# Nanobody design against a Clostridium polymer-forming cytoskeletal protein

The target is a polymer-forming cytoskeletal protein from Clostridium sp., possibly a single domain of it.

Target sequence: MENKSDMKISGSGSISSGVYNDIKISGSGGILGDVDCNDIKISGSASCKGEIKANNLKVSGSSSFYKDVEVKEFLKIM

Starting nanobody, numbered sequentially along the chain: QVQLVESGGGLVQPGGSLRLSCAASGSLSGFSITGWYRQAPGEQRESVASMLSRTASAYADSVKGRFTISRDNAKNTVALQMNSLKPEDTAVYYCHAYRYENGRGYHYWGQGTQVTVSS

Modelled complex:
């Protein structure tokens, strides 16, 4: 059985490079390096400095992406 | 306010190529995300490719390596180069633009252009 950690960041917190299950970032937080995950939702004005590999990505607000994103199932702009 | 008009769709053989273009009636400089979606009969509209910034792109796994999204600021257009087309790429393709302003997200869609991949 493989269970990866969920991550929820709000305010100004950050996520390091790594492999995660579900990620939710809001406010002005960010991703500092490359991440691999299942579902990821990024909102507010987050800063995403690494590559993102996800099955599903949901994006809203005015977040910044500095490297490419690979989405295996769907991308939704909310 | 912006209006989006797609062009470049049509009938093509498997293995062929098409280039879709989306002309905007106003400047796209205020739009943080631009992209292409598609919808086949009986299916939900799905993301194909998006420019998430001037330098970052996202692609559906099913089209990666075959499709390339680009944006031409001088012509105020967004393009989708579609190579190695397959019958499963048959769909109506929609241009999409997204801008975030005053705490709200605004979505703009074109009317769609039909792409049919069949022998």
């Amino acid at each position: 059985m493989e269970n990866k950690s969920d991550m929820k960041i709000s305010g100004s917190g950050s996520i390091s490079s790594g492999v995660y299950n579900d990620i939710k970032i809001s406010g002005s937080g960010g991703i500092l390096g490359d991440v691999d995950c299942n579902d990821i939702k990024i909102s507010g004005s987050a800063s995403c400095k690494g590559e993102i590999k996800a099955n599903n990505l949901k994006v809203s607000g005015s977040s910044s992406f500095y490297k490419d994103v690979e989405v295996k199932e769907f991308l939704k702009i909310m | 306010q912006v209006q989006l008009v797609e062009s470049g769709g049509g009938l093509v053989q498997p293995g062929g190529s098409l280039r879709l273009s989306c002309a905007a009636s106003g400047s796209l400089s205020g739009f943080s995300i631009t992209g292409w979606y598609r919808q086949a009969p009986g299916e939900q509209r799905e993301s194909v490719a998006s420019m998430l910034s001037r330098t970052a792109s996202a692609y559906a796994d099913s089209v990666k390596g075959r499709f390339t999204i680009s944006r031409d600021n001088a012509k105020n257009t967004v393009a989708l180069q579609m190579n190695s087309l397959k019958p499963e790429d048959t769909a109506v393709y929609y241009c999409h633009a997204y801008r975030y302003e005053n705490g709200r997200g605004y979505h703009y869609w074109g009317q769609g252009t039909q792409v049919t991949v069949s022998s």

All structures and binding outcomes here were computed, and none is an experimental measurement.

## 1. Isoleucine 33 to phenylalanine, serine 50 to threonine

Changing the binder's isoleucine 33 to phenylalanine and serine 50 to threonine increased predicted affinity. In CDR1, Ile33 had rested against the target's Ile77, whereas Phe33 also reached Val59 and Phe65. In CDR2, Ser50 had grazed target Leu75, and Thr50 grazed Ile77 as well. Binder Thr55 and Tyr59 gained hydrogen bonds to the target backbone, while binder His96 left Ile77.

A broad aromatic ring plausibly covered this hydrophobic patch more fully, but the paired changes shared the credit. This candidate became the working design.

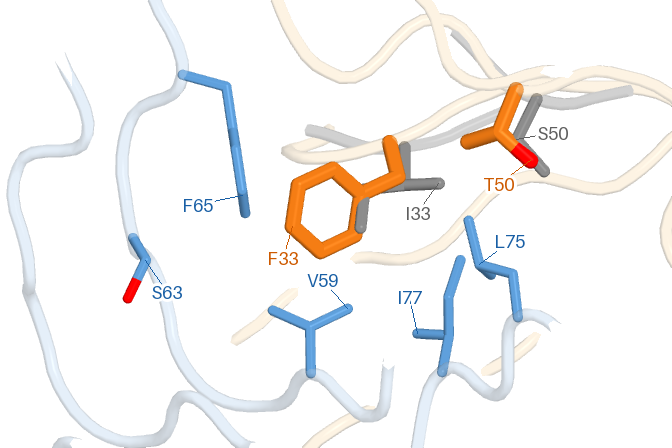
Isoleucine 33 to phenylalanine and serine 50 to threonine near target Val59, Phe65, Leu75 and Ile77, with old side chains gray, new ones orange and target residues blue. Throughout, dashed lines are the polar contacts of just the one model drawn; the text counts only contacts that most of the models share.

## 2. Serine 53 to leucine

With serine 53 changed to leucine in CDR2, the binder was predicted to bind far worse. Ser53 had hydrogen-bonded to the backbone of target Phe65. Leucine is bulkier and has no hydroxyl to make that bond, which may explain the loss, although the candidate could not be placed reliably on the target. Ser53 stayed.

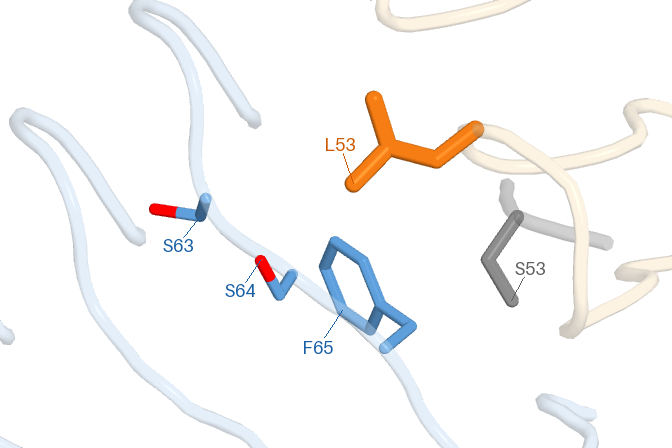
Serine 53 to leucine, overlaid on the working design's pose, beside target Ser63, Ser64 and Phe65.

## 3. Alanine 58 to histidine, tyrosine 98 to leucine

Predicted affinity fell steeply when alanine 58 became histidine and tyrosine 98 became leucine. Ala58 in CDR2 had sat against target Val69, and Tyr98 in CDR3 had touched target Ile77 and hydrogen-bonded to the Gly61 backbone. No dependable complex emerged. A polar ring might fit poorly where a methyl group had met valine, but neither change could be blamed individually, and both were dropped.

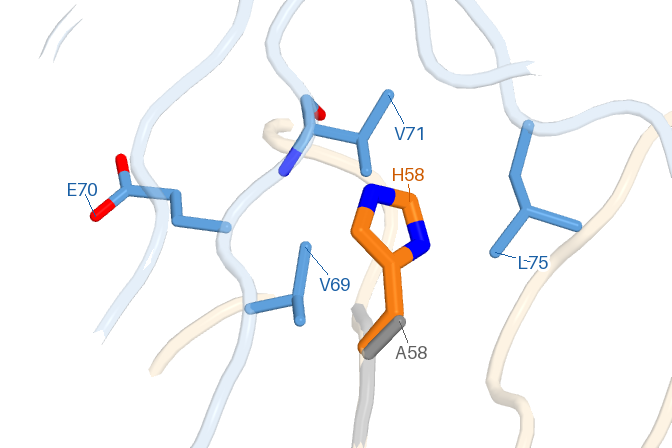
Alanine 58 to histidine, overlaid on the working design's pose, near target Val69, Glu70, Val71 and Leu75.

## 4. Tyrosine 100 to glycine

The candidate changing tyrosine 100 to glycine in CDR3 was predicted to bind worse. The tyrosine had lain against target Gly61, which the new glycine only brushed. Binder His96 and Tyr98 picked up contacts with target Ile77 and Met78, but binder Tyr59 lost its backbone hydrogen bonds to Val69 and Val71. Removing the ring probably cost buried surface and loosened the loop. Tyr100 was retained.

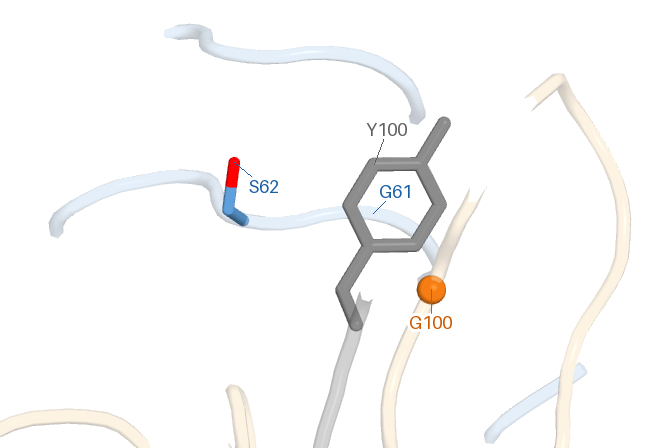
Tyrosine 100 to glycine beside target Gly61 and Ser62.

## 5. Threonine 50 to methionine, histidine 107 to methionine

Changing threonine 50 and histidine 107 both to methionine decreased predicted affinity. Thr50 had lightly touched target Leu75 and Ile77, and His107 in CDR3 had leaned on Ile77. Methionine might seem suited to such nonpolar neighbours, but the binding arrangement became too uncertain to show what either side chain did. The working design was unchanged.

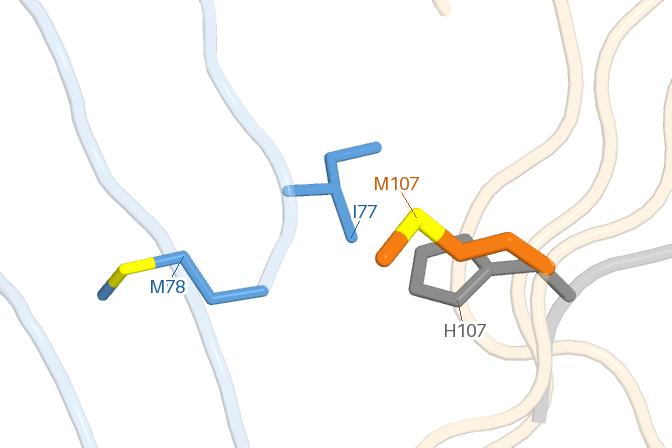
Histidine 107 to methionine near target Ile77 and Met78.

## 6. Phenylalanine 33 to leucine, tyrosine 100 to isoleucine

A candidate changing phenylalanine 33 to leucine and tyrosine 100 to isoleucine was predicted to bind much worse. Phe33 had spanned target Val59, Phe65 and Ile77, while Tyr100 had covered Gly61. The replacements were hydrophobic but lacked flat rings, suggesting that shape mattered at one or both sites. With no trustworthy structure, this remained an inference. Both aromatic residues were kept.

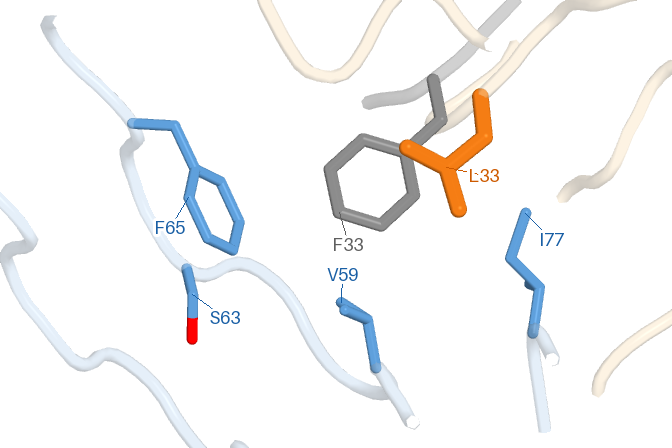
Phenylalanine 33 to leucine among target Val59, Ser63, Phe65 and Ile77.

## 7. Threonine 55 to phenylalanine

Changing threonine 55 to phenylalanine in CDR2 left predicted affinity about the same. Thr55 had hydrogen-bonded to the backbone of target Tyr66, whereas Phe55 lay against that residue. The new nonpolar contact may have roughly repaid the lost bond. The working design kept threonine.

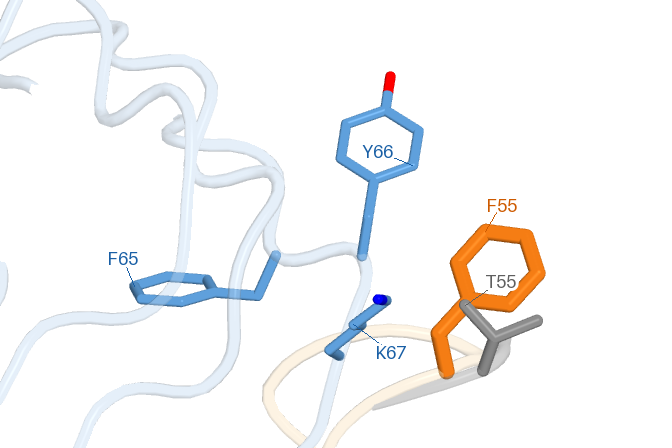
Threonine 55 to phenylalanine beside target Phe65, Tyr66 and Lys67.

## 8. Leucine 52 to tryptophan

Predicted affinity decreased on changing leucine 52 to tryptophan in CDR2. Leu52 had nestled against target Phe65 and Val69, a good chemical match for an aliphatic side chain. The much larger indole may not have fitted that space, though the candidate's position on the target was unresolved. Leucine remained.

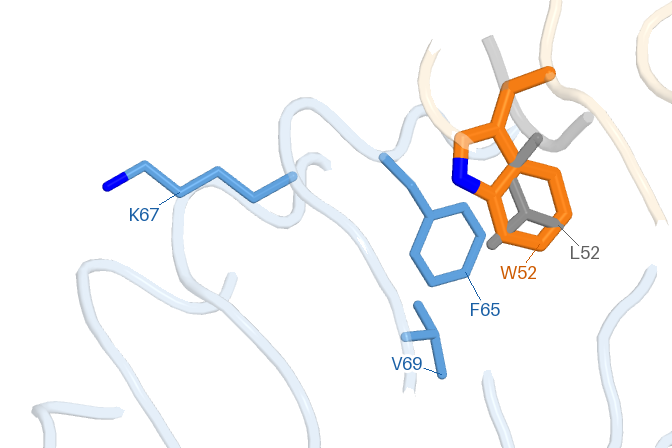
Leucine 52 to tryptophan near target Phe65, Lys67 and Val69.

## 9. Tyrosine 98 to valine

With tyrosine 98 changed to valine, the binder was predicted to bind better. Val98 kept the contact with target Ile77 but gave up the hydrogen bond to Gly61. Binder Tyr100 now reached target Ser60 and hydrogen-bonded to the Met78 backbone. Binder Phe33 traded target Phe65 for Ser60, and binder Thr55 lost its bond to Tyr66.

The smaller side chain may have let the nearby rings settle more favorably, outweighing the lost bonds. Leucine here had been tested only alongside His58, so that candidate did not contradict this reading. Val98 joined the working design.

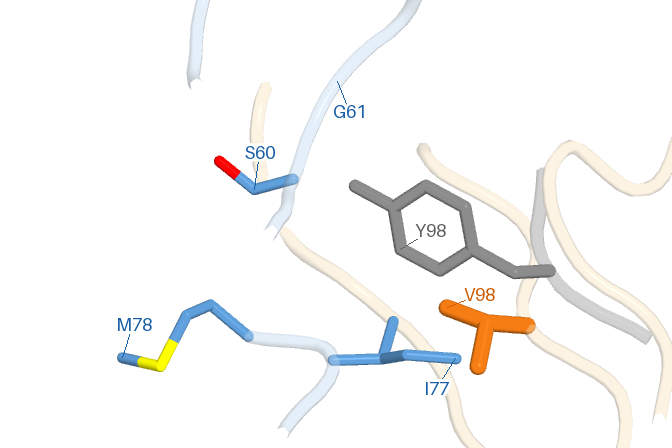
Tyrosine 98 to valine near target Ser60, Gly61, Ile77 and Met78.

## 10. Leucine 52 to proline

The change of leucine 52 to proline brought a large drop in predicted affinity. Leucine had contacted target Phe65 and Val69, and no credible placement was found for the proline candidate. Proline has less reach and constrains the backbone, so it could have distorted CDR2. Together with the tryptophan result, this suggested a site sensitive to shape. Leu52 was kept.

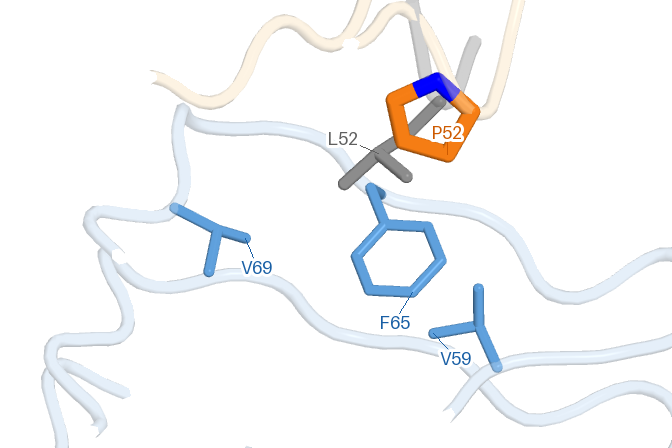
Leucine 52 to proline, overlaid on the working design's pose, near target Val59, Phe65 and Val69.

## 11. Serine 57 to alanine

Changing serine 57 to alanine in CDR2 increased predicted affinity. Both residues used their backbone to hydrogen-bond with target Asp68 and with the backbone of Val69, so the contacts did not explain the gain. One possibility was that the hydroxyl had been partly buried without a partner. Ala57 was carried forward.

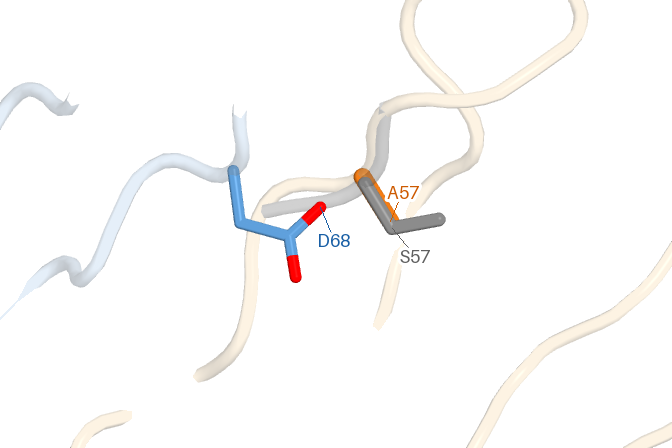
Serine 57 to alanine beside target Asp68.

## 12. Alanine 57 to arginine

When alanine 57 became arginine, the candidate was predicted to bind far worse. The backbone bonds to target Asp68 and Val69 persisted, but arginine formed no salt bridge with the nearby aspartate. Binder Ala58 even regained contact with Val69, and framework Lys64 regained a salt bridge with target Glu70. These contacts did not account for the decline, which might have reflected the cost of accommodating a long, charged side chain. Alanine stayed.

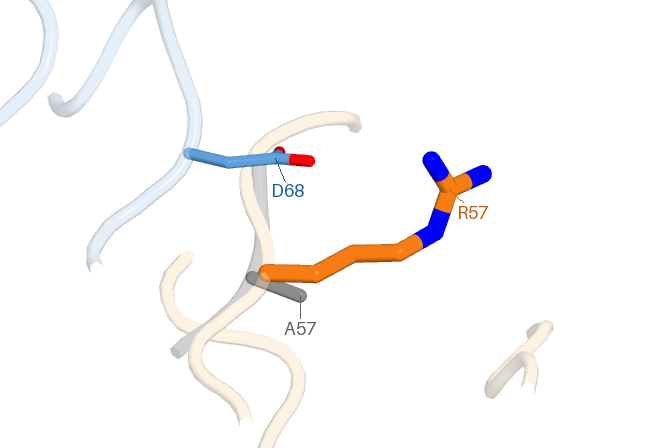
Alanine 57 to arginine beside target Asp68.

## 13. Alanine 57 to asparagine

Predicted affinity decreased with the change of alanine 57 to asparagine. The backbone bonds to target Asp68 and Val69 again survived, and binder Ala56 gained contact with Tyr66, leaving no obvious cause. Still, serine, arginine and asparagine had all fared worse than alanine, consistent with a preference for a small nonpolar residue. Ala57 remained.

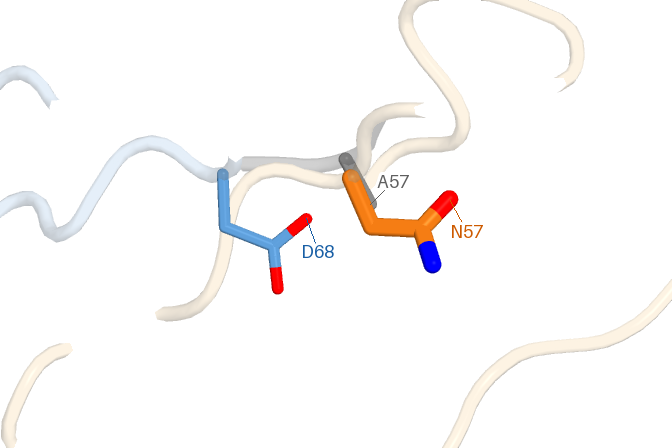
Alanine 57 to asparagine beside target Asp68.

## 14. Alanine 56 to valine, alanine 57 to leucine

Changing alanine 56 to valine and alanine 57 to leucine sharply decreased predicted affinity. Ala56 had touched target Phe65 and Lys67, but Val56 held no consistent contact. Leu57 lay against target Phe65 and Val69 and lost the backbone bonds that alanine had made. Binder Ser53 and Tyr59 also lost their bonds to Phe65 and Val69 respectively, and binder Leu52 left Val69.

The added bulk from either or both changes appeared to have pushed CDR2 out of alignment. Neither was adopted.

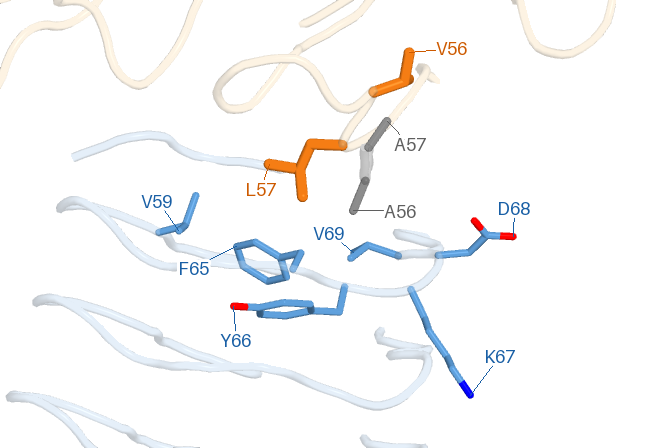
Alanine 56 to valine and alanine 57 to leucine near target Val59, Phe65, Tyr66, Lys67, Asp68 and Val69.

## 15. Phenylalanine 33 to isoleucine, alanine 57 to serine

The binder was predicted to bind much worse after phenylalanine 33 returned to isoleucine and alanine 57 to serine. Ile33 kept target Ile77 and touched Gly61, but missed the ring's contacts with Val59 and Ser60. Ser57 preserved the backbone bonds. Serine alone had already scored as less favorable than alanine, so the lost ring could be suspected of contributing but not given all the blame. Phe33 and Ala57 stayed.

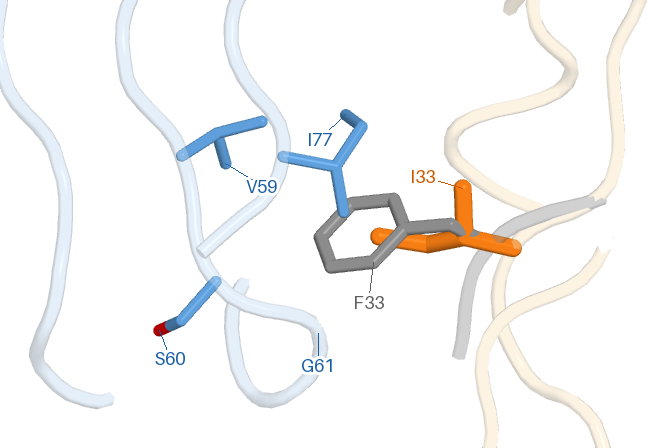
Phenylalanine 33 to isoleucine near target Val59, Ser60, Gly61 and Ile77.

## 16. Threonine 55 to isoleucine

With threonine 55 changed to isoleucine, predicted affinity increased. Thr55 by now only skimmed target Phe65, Tyr66 and Asp68. Ile55 rested firmly against Tyr66, and binder Ser53 added close contact with Phe65.

Phenylalanine had also reached Tyr66 without a net gain, but it had replaced a threonine that still made a hydrogen bond. Isoleucine may therefore have benefited from its shape or from having no bond to sacrifice. It entered the working design.

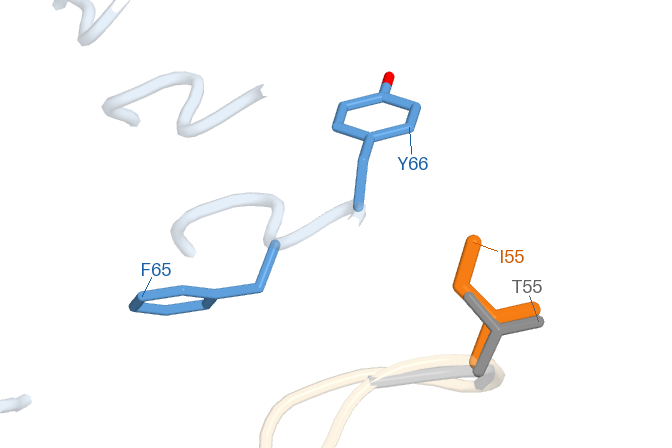
Threonine 55 to isoleucine beside target Phe65 and Tyr66.

## The resulting design

The best design carried Phe33, Thr50, Ile55, Ala57 and Val98. It was predicted to bind far better than the starting nanobody, and its interface was modelled with confidence.

Final sequence: QVQLVESGGGLVQPGGSLRLSCAASGSLSGFSFTGWYRQAPGEQRESVATMLSRIAAAYADSVKGRFTISRDNAKNTVALQMNSLKPEDTAVYYCHAVRYENGRGYHYWGQGTQVTVSS

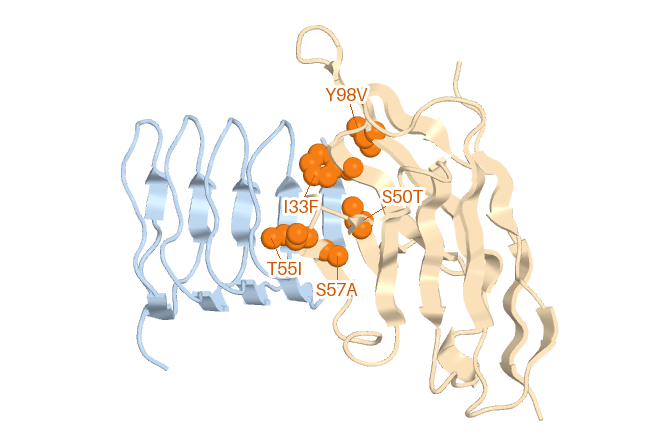
The whole final complex, with the target pale blue, the binder pale orange and side chains that differ from the start shown as orange spheres.

## What this target wants from a binder

The predictions favored backbone pairing along target Asp68 to Val71, supplied by binder Ala57, Tyr59 and framework Asp61, even though Asp61 sat near the like-charged target Glu70. Alanine was the best residue tried at binder position 57. Beside this pairing, the models favored Leu52 against target Phe65 and Val69, Ser53 bonded to the Phe65 backbone, a small Ala56, and Ile55 against target Tyr66.

Around target Ile77, the preferred arrangement combined a compact hydrophobic Val98 with aromatic binder residues: Phe33 reaching target Val59 and Ser60, and Tyr100 covering Ser60, Gly61 and Met78. Binder His107 also held Ile77, and framework Ser47 met Leu75. The evidence for Phe33 and His107 came only from paired changes.

The predictions argued against tryptophan or proline at binder position 52, leucine at 53, polar or charged side chains at 57, enlarging 56 and 57 together, and removing the ring at 100. Nonpolar contact appeared most useful when it left the backbone pairing intact.